User: What surface of the dirigent protein from Providencia sneebia does this antibody Fv cover?

Target: MKDPSSVIFMDLKAYSTKIVGDGEEMKICGLVNAKNSYGAYAGSRMFISHVTITGYRIETGFIAISSSNEEDKAILEMCNN

Starting Fv: VH: EVQLVESGGGLVQPGGSLRLSCAASGFTFTAFLMHWVRQAPGKGLEWVGLIRPANGKTIYDPKFQDRATISADNSKNTAYLQMNSLRAEDTAVYYCAREINNLLQYWGQGTLVTVSS VL: DIQMTQSPSSLSASVGDRVTITCRASRDISKELNWYQQKPGKAPKVLIYYALVRIEGVPSRFSGSGSGTDYTLTISSLQPEDFATYYCLQTEGYPWTFGQGTKVEIK

Predicted starting complex, target first:
Amino acid sequence: MKDPSSVIFMDLKAYSTKIVGDGEEMKICGLVNAKNSYGAYAGSRMFISHVTITGYRIETGFIAISSSNEEDKAILEMCNN
Amino acid sequence: EVQLVESGGGLVQPGGSLRLSCAASGFTFTAFLMHWVRQAPGKGLEWVGLIRPANGKTIYDPKFQDRATISADNSKNTAYLQMNSLRAEDTAVYYCAREINNLLQYWGQGTLVTVSS
Amino acid sequence: DIQMTQSPSSLSASVGDRVTITCRASRDISKELNWYQQKPGKAPKVLIYYALVRIEGVPSRFSGSGSGTDYTLTISSLQPEDFATYYCLQTEGYPWTFGQGTKVEIK
């Protein structure tokens, strides 16, 4: 992501995956879109964020943003598992 | 900043025992899984096992299960690997690594164990 | 146990070359496979997650592909800093198992 200020997050969904200790491991999935070099949005890409939730605290473990059609499909598969 | 620091390596005689430590900081220790991975000099990576610190559950590669014990002290944010009945082929750098959702992203720098007579 | 057969065990290449490294699993691992780079004296660094997804900060010349039992790491244009040893790791089942490694050397 080269210009975070131009990014739009859409269709956010959160999924519970497993319980780790006194918290919950979750994945947050959605679409992200950023402007191209012409100032127009070029299309949405899948993203996934792996987090843990302990009480009211959220701790980010890992985030990935797709950069290709193949990565879109892979992230969608991880989100639907 | 996530940090993992292994310690406890050194020279040990065949048949001996050693306990390695993995001190963790920069994250909630009980919210993640901790793995041990080793690498003999000039050789590949080999998975040893894991612990879920929150409940103490462990899983081992069967080849180590009768002589390895992985444990954790949550008050010290530290995972341990105890190896017994050491042999020359146990000579390796031992790494700990933090897991979330099958990803080992953060690793320590490793501690060297040398088993030699 | 799931056996991971990684090939080649070593290769020599020049800067700018396209390099491919393969891992084959003894059974379907459903893309539960990560790729690591390791330089001498250093801990492994993850490059690819879930067979295809590049970790943030990893150069775009690295890509992963594959499904089922056959997986490939590709470096589209080898750079001087890419001379290292590469490992796949299957995470579909316990015990987790690494491929034997591929040492990429300068020609």
């Amino acid at each position: 992501m080269k210009d975070p200020s131009s990014v739009i997050f859409m269709d956010l969904k959160a999924y519970s995956t497993k319980i780790v200790g006194d918290g919950e491991e979750m994945k947050i999935c959605g679409l992200v879109n950023a402007k191209n070099s012409y100032g127009a949005y070029a299309g949405s890409r899948m993203f996934i964020s792996h987090v843990t939730i302990t009480g009211y605290r959220i701790e980010t473990g890992f985030i990935a943003i797709s950069s290709s059609n193949e990565e879109d499909k892979a992230i969608l598969e991880m989100c639907n598992n | 900043e996530v940090q993992l620091v292994e310690s406890g390596g050194g020279l040990v005689q065949p048949g001996g025992s050693l306990r390695l430590s993995c001190a963790a900081s920069g994250f909630t220790f009980t919210a993640f899984l901790m793995h041990w991975v080793r690498q003999a000099p000039g050789k590949g990576l080999e998975w040893v096992g894991l612990i879920r610190p929150a409940n103490g559950k462990t899983i081992y590669d069967p080849k180590f299960q009768d002589r390895a014990t992985i444990s954790a002290d949550n008050s010290k944010n530290t995972a341990y690997l105890q190896m017994n009945s050491l042999r020359a082929e146990d000579t390796a750098v031992y790494y700990c690594a933090r897991e979330i959702n099958n990803l080992l992203q953060y690793w320590g720098q490793g501690t060297l164990v040398t088993v030699s007579s | 146990d799931i056996q991971m057969t990684q090939s080649p065990s070593s290769l020599s290449a020049s800067v700018g070359d396209r390099v491919t490294i393969t891992c084959r699993a003894s059974r379907d691992i459903s893309k539960e496979l990560n790729w690591y780079q390791q330089k001498p004296g250093k801990a492994p660094k993850v490059l690819i997650y879930y067979a295809l997804v590049r970790i943030e900060g990893v150069p775009s010349r690295f890509s992963g592909s594959g499904s089922g039992t056959d997986y490939t790491l590709t470096i589209s244009s080898l750079q001087p800093e890419d001379f290292a040893t590469y490992y796949c790791l299957q995470t579909e089942g316990y015990p987790w198992t690494f491929g034997q490694g591929t040492k990429v050397e300068i020609k």

Advisor: It covers a sheet carrying E25, H50, T52, E59 and F62, and a helix carrying E71, A74, I75, E77 and M78. All structures and outcomes here are computed, not measured. H: and L: mark the binder's heavy and light chains, numbered sequentially; unprefixed residues are the target's.

User: H:A31 in CDR-H1 rests against T52. Is predicted binding better after H:A31K?

Advisor: No, it's worse, with no reliable pose. Lysine may be too long for this spot.

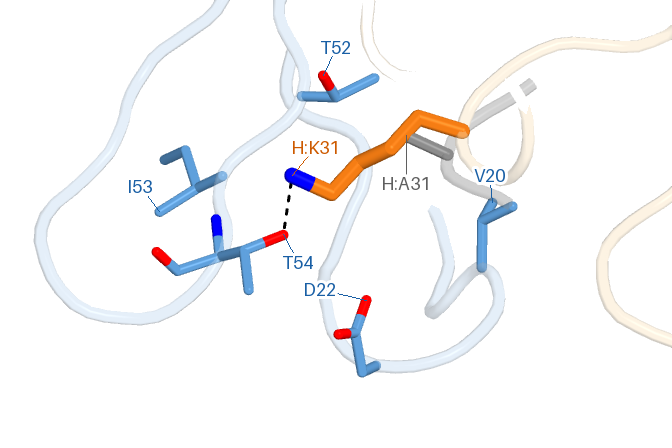
H:A31K near D22, T52 and T54, with the old side chain gray, the new one orange and target residues blue. Throughout, dashed lines are the polar contacts of just the one model drawn; the discussion ignores those that don't recur across predictions.

User: H:I100 in CDR-H3 contacts E25, H50, V51 and G61. Does H:I100V damage the interface?

Advisor: No, binding likely holds. Valine touches G61 and F62, and new contacts elsewhere may offset its shorter reach. The start remains the current lead.

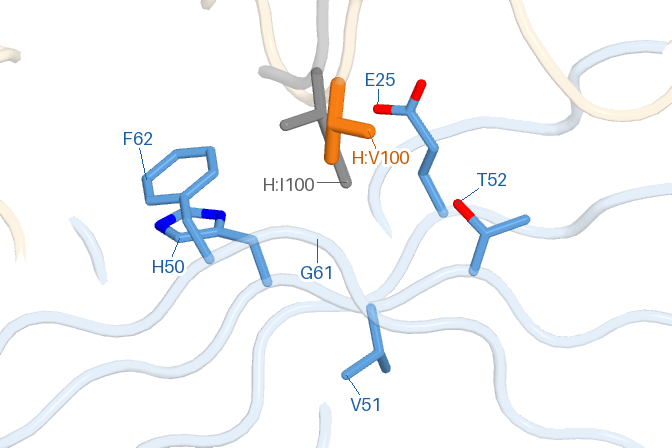
H:I100V with H50, V51, G61 and F62.

User: H:Q105 grazes G61 and F62, while L:Y50 lies against A74, E77 and M78 and hydrogen-bonds to E77. Is H:Q105N+L:Y50F predicted to bind more strongly?

Advisor: No, it appears to bind more weakly, and its pose is uncertain. Phenylalanine lacks the hydroxyl for E77, but the shortened H:105 could also be responsible.

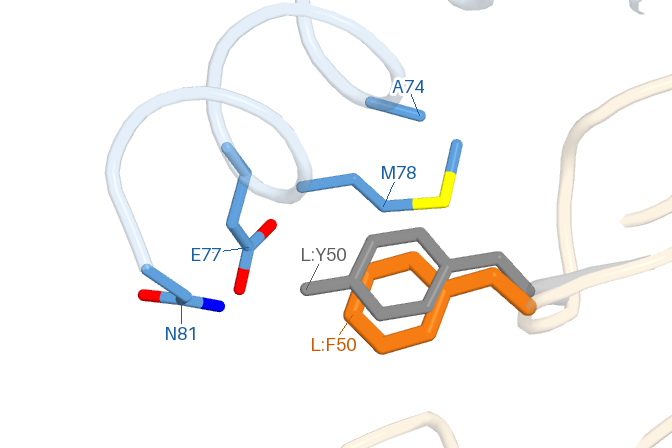
L:Y50F with A74, E77 and M78.

User: L:I55 in CDR-L2 leans on F62. Describe how L:I55E binds compared with the current lead.

Advisor: It is predicted to bind far more weakly, with no dependable pose. Burying a charge against an aromatic ring is probably costly.

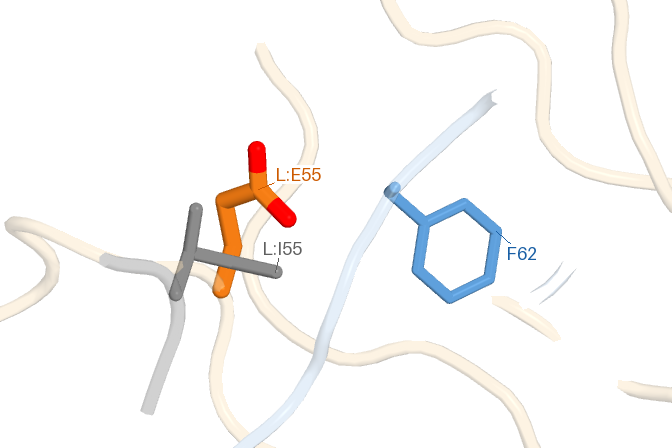
L:I55E beside F62.

User: H:F32 contacts T52, E59 and G61, and L:V53 contacts I75. Is modelled binding better after H:F32N+L:V53W?

Advisor: No, it's much worse, and the pose is unresolved. Losing the ring on the sheet or crowding the helix with tryptophan could each explain it.

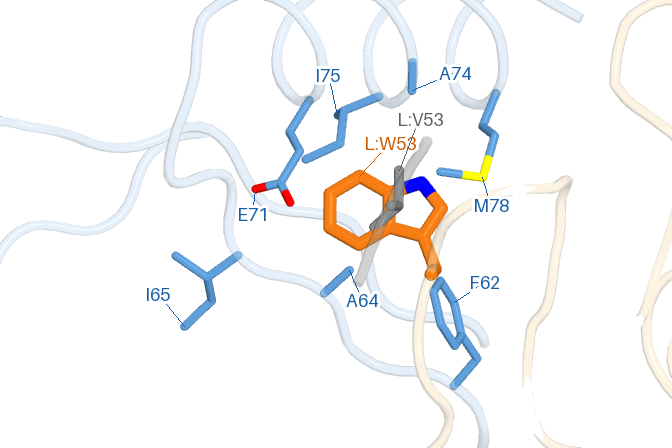
L:V53W near F62, A74, I75 and M78.

User: Does L:V53A, shrinking that same neighbor of I75, damage the interface?

Advisor: No, binding likely holds. Alanine touches M78 instead, so a small nonpolar group seems sufficient. L:Y50 also loses its hydrogen bond to E77, suggesting that bond is not essential.

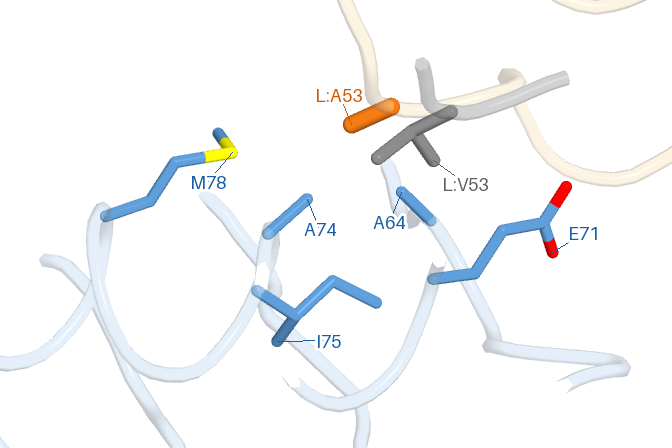
L:V53A with A74, I75 and M78.

User: L:L52 in CDR-L2 sits on A74. Is L:L52E predicted to bind more strongly?

Advisor: No, it appears far weaker and has no convincing pose. Glutamate probably covers A74 poorly and may be repelled by nearby E70.

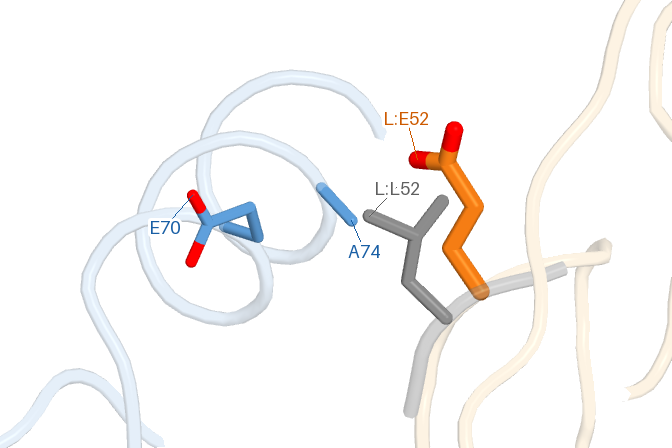
L:L52E with E70 and A74.

User: Framework residue L:Y49 hydrogen-bonds to H50 and contacts F62 and M78, while L:V53 meets I75. How does L:Y49R+L:V53I compare with the current lead?

Advisor: Predicted binding is much weaker, with no trustworthy pose. Arginine may fit badly beside H50, though isoleucine's extra bulk cannot be ruled out.

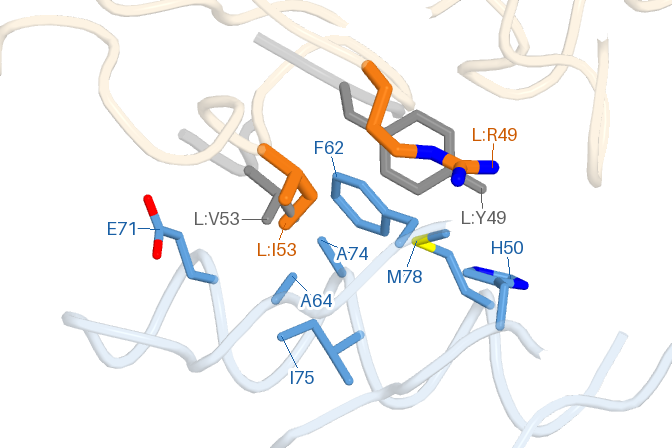
L:Y49R+L:V53I with H50, F62, I75 and M78.

User: Is computed binding better after L:V53K, again at the I75 contact?

Advisor: No, it's far worse, and the model cannot settle on a pose. Since valine and alanine both fit, this nonpolar patch probably resists a long, charged side chain.

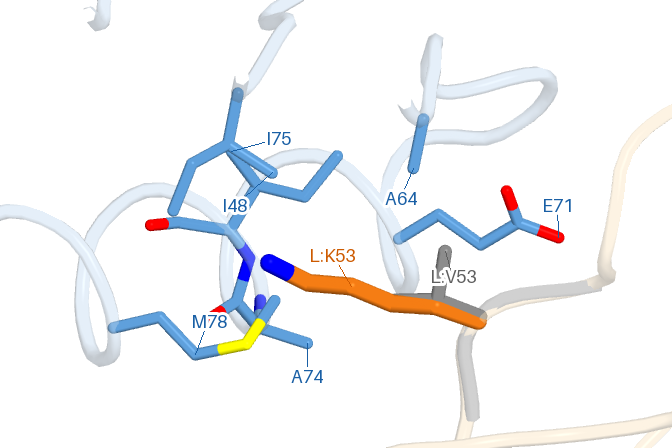
L:V53K laid onto the earlier design's pose, near A74, I75 and M78.

User: Does L:Y49S, replacing the tyrosine against H50, F62 and M78, damage the interface?

Advisor: Yes, binding likely suffers. Serine only brushes M78, and extra helix contacts from L:L52 and L:V53 apparently cannot make up for losing both the ring and the H50 bond.

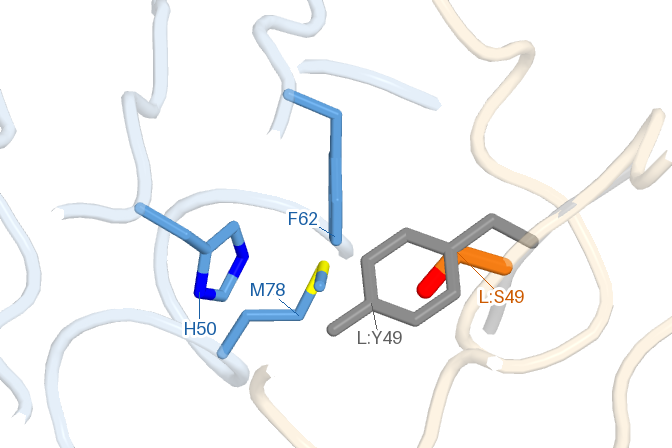
L:Y49S with H50, F62 and M78.

User: L:E56 in CDR-L2 has no stable target contact. Is L:E56M predicted to bind more strongly?

Advisor: No, it appears comparable. Methionine touches I63 and I65, and its backbone hydrogen-bonds to that of I63. However, the L:Y49 bond to H50 and the L:R54 salt bridge to E71 disappear, perhaps cancelling the gain.

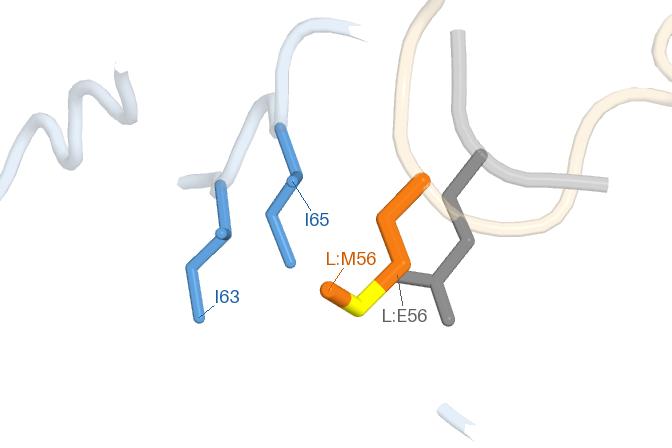
L:E56M with I63 and I65.

User: H:I100 contacts E25, H50, V51 and G61, while L:R54 hydrogen-bonds to S67 and pairs with E71. Describe how H:I100Y+L:R54Q binds.

Advisor: It is expected to bind far more weakly than the current lead, with no clear pose. Tyrosine may crowd the sheet and glutamine gives up a charge pair; their effects cannot be separated.

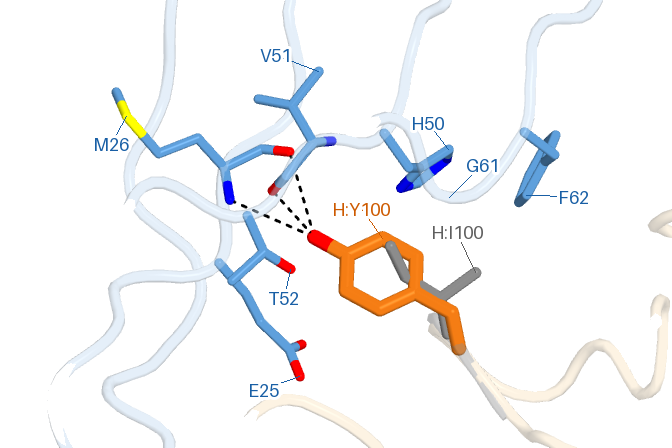
H:I100Y with E25, H50, V51 and G61.

User: H:F27 in CDR-H1 skims E59, and L:Y49 meets H50, F62 and M78. Is predicted binding better after H:F27P+L:Y49D?

Advisor: Better, yes, and this mutant becomes the current lead. Proline only grazes R57. Aspartate gives up the ring's packing but, unlike serine, keeps a hydrogen bond to H50, which may suit a carboxylate. H:R98 also gains a salt bridge to E59. This pair alone cannot show which substitution helps.

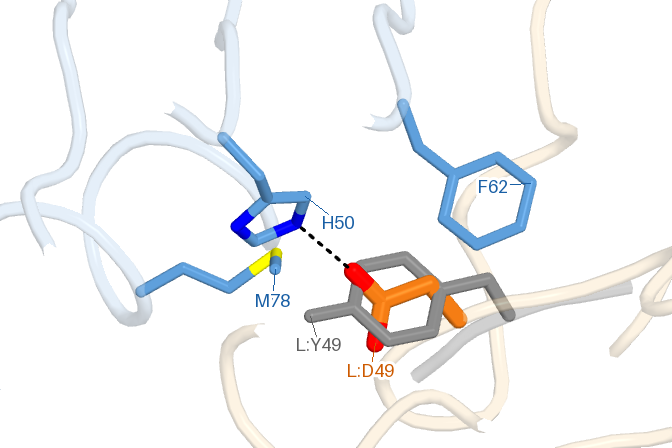
L:Y49D with H50, F62 and M78.

User: L:L52 now only brushes E70, E71 and A74. Does L:L52S damage the interface?

Advisor: Yes, binding likely suffers greatly, and no reliable pose emerges. Such light contacts don't explain the drop, though the serine and glutamate results both suggest a need for nonpolar bulk.

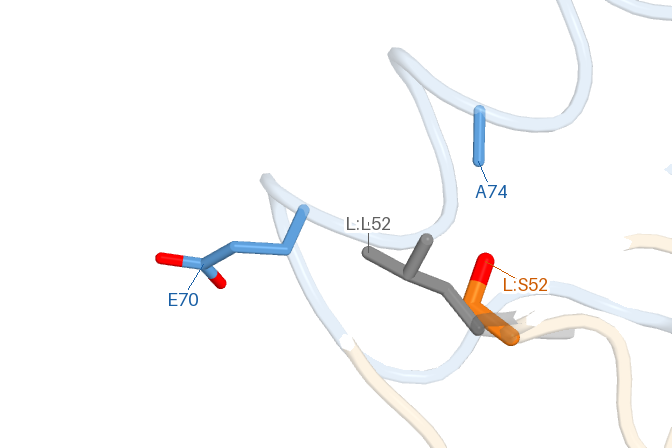
L:L52S laid onto the earlier design's pose, beside E70 and A74.

User: H:P27 just reaches R57. Is the reversion H:P27F predicted to bind more strongly?

Advisor: Yes, it appears stronger and becomes the current lead. Phenylalanine hardly touches E59, but H:T30 gains a backbone hydrogen bond with D22 and H:I100 regains G61, perhaps through a better loop shape. Only L:Y49D now differs from the start, so it accounts for the earlier gain.

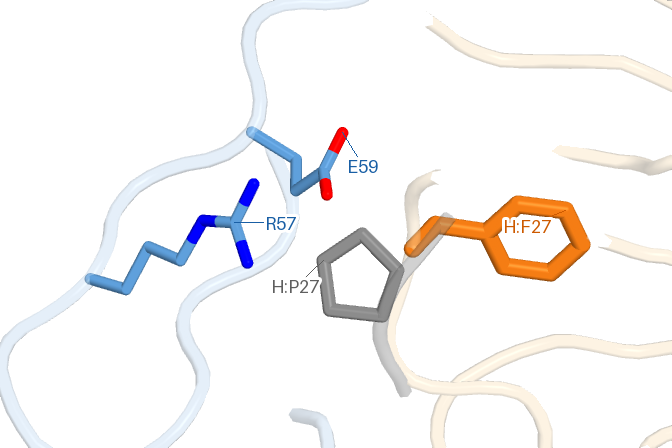
H:P27F with R57 and E59.

User: H:E99 in CDR-H3 forms a salt bridge with K18 and sits near E25. How does H:E99V compare with the current lead?

Advisor: It is predicted to bind more tightly and is kept. Valine makes only faint contact with E25, so relief from repulsion between the glutamates probably outweighs the lost salt bridge.

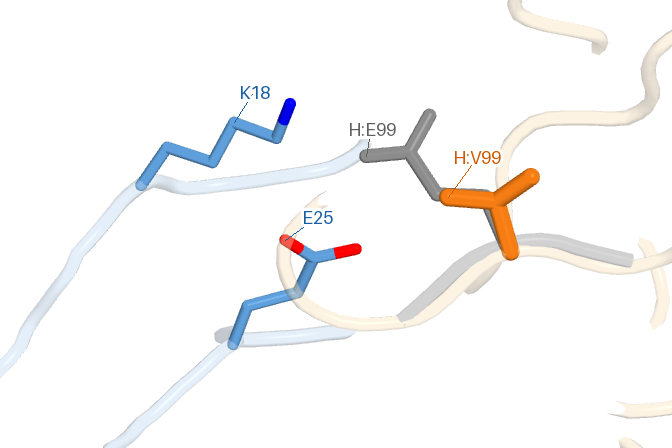
H:E99V with K18 and E25.

User: Which design is best overall?

Advisor: The mutant H:E99V+L:Y49D, which has a confidently modelled interface and is predicted to bind far better than the start.

Final Fv: VH: EVQLVESGGGLVQPGGSLRLSCAASGFTFTAFLMHWVRQAPGKGLEWVGLIRPANGKTIYDPKFQDRATISADNSKNTAYLQMNSLRAEDTAVYYCARVINNLLQYWGQGTLVTVSS VL: DIQMTQSPSSLSASVGDRVTITCRASRDISKELNWYQQKPGKAPKVLIDYALVRIEGVPSRFSGSGSGTDYTLTISSLQPEDFATYYCLQTEGYPWTFGQGTKVEIK

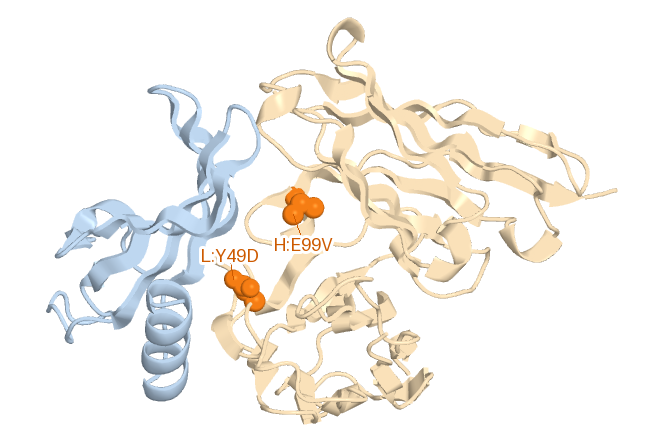
The final complex, with the target pale blue, the binder pale orange and side chains that differ from the start as orange spheres.

User: What does this target want from a binder?

Advisor: The predictions favor nonpolar cover with well-placed polar partners. On the sheet, that means isoleucine or valine at H:100, L:I55 against F62, aspartate at L:49 for H50, and neutral valine at H:99 near E25. On the helix, they favor leucine at L:52 and valine or alanine at L:53.

The final model also has H:F32 on T52, H:N101 bonding to H50 and L:Y50 along the helix, with salt bridges from H:R98 to E59 and L:K31 to E77, though none of these binder residues is varied alone.

The predictions disfavor glutamate at H:99, L:52 or L:55, lysine at H:31 or L:53, and serine at L:49 or L:52.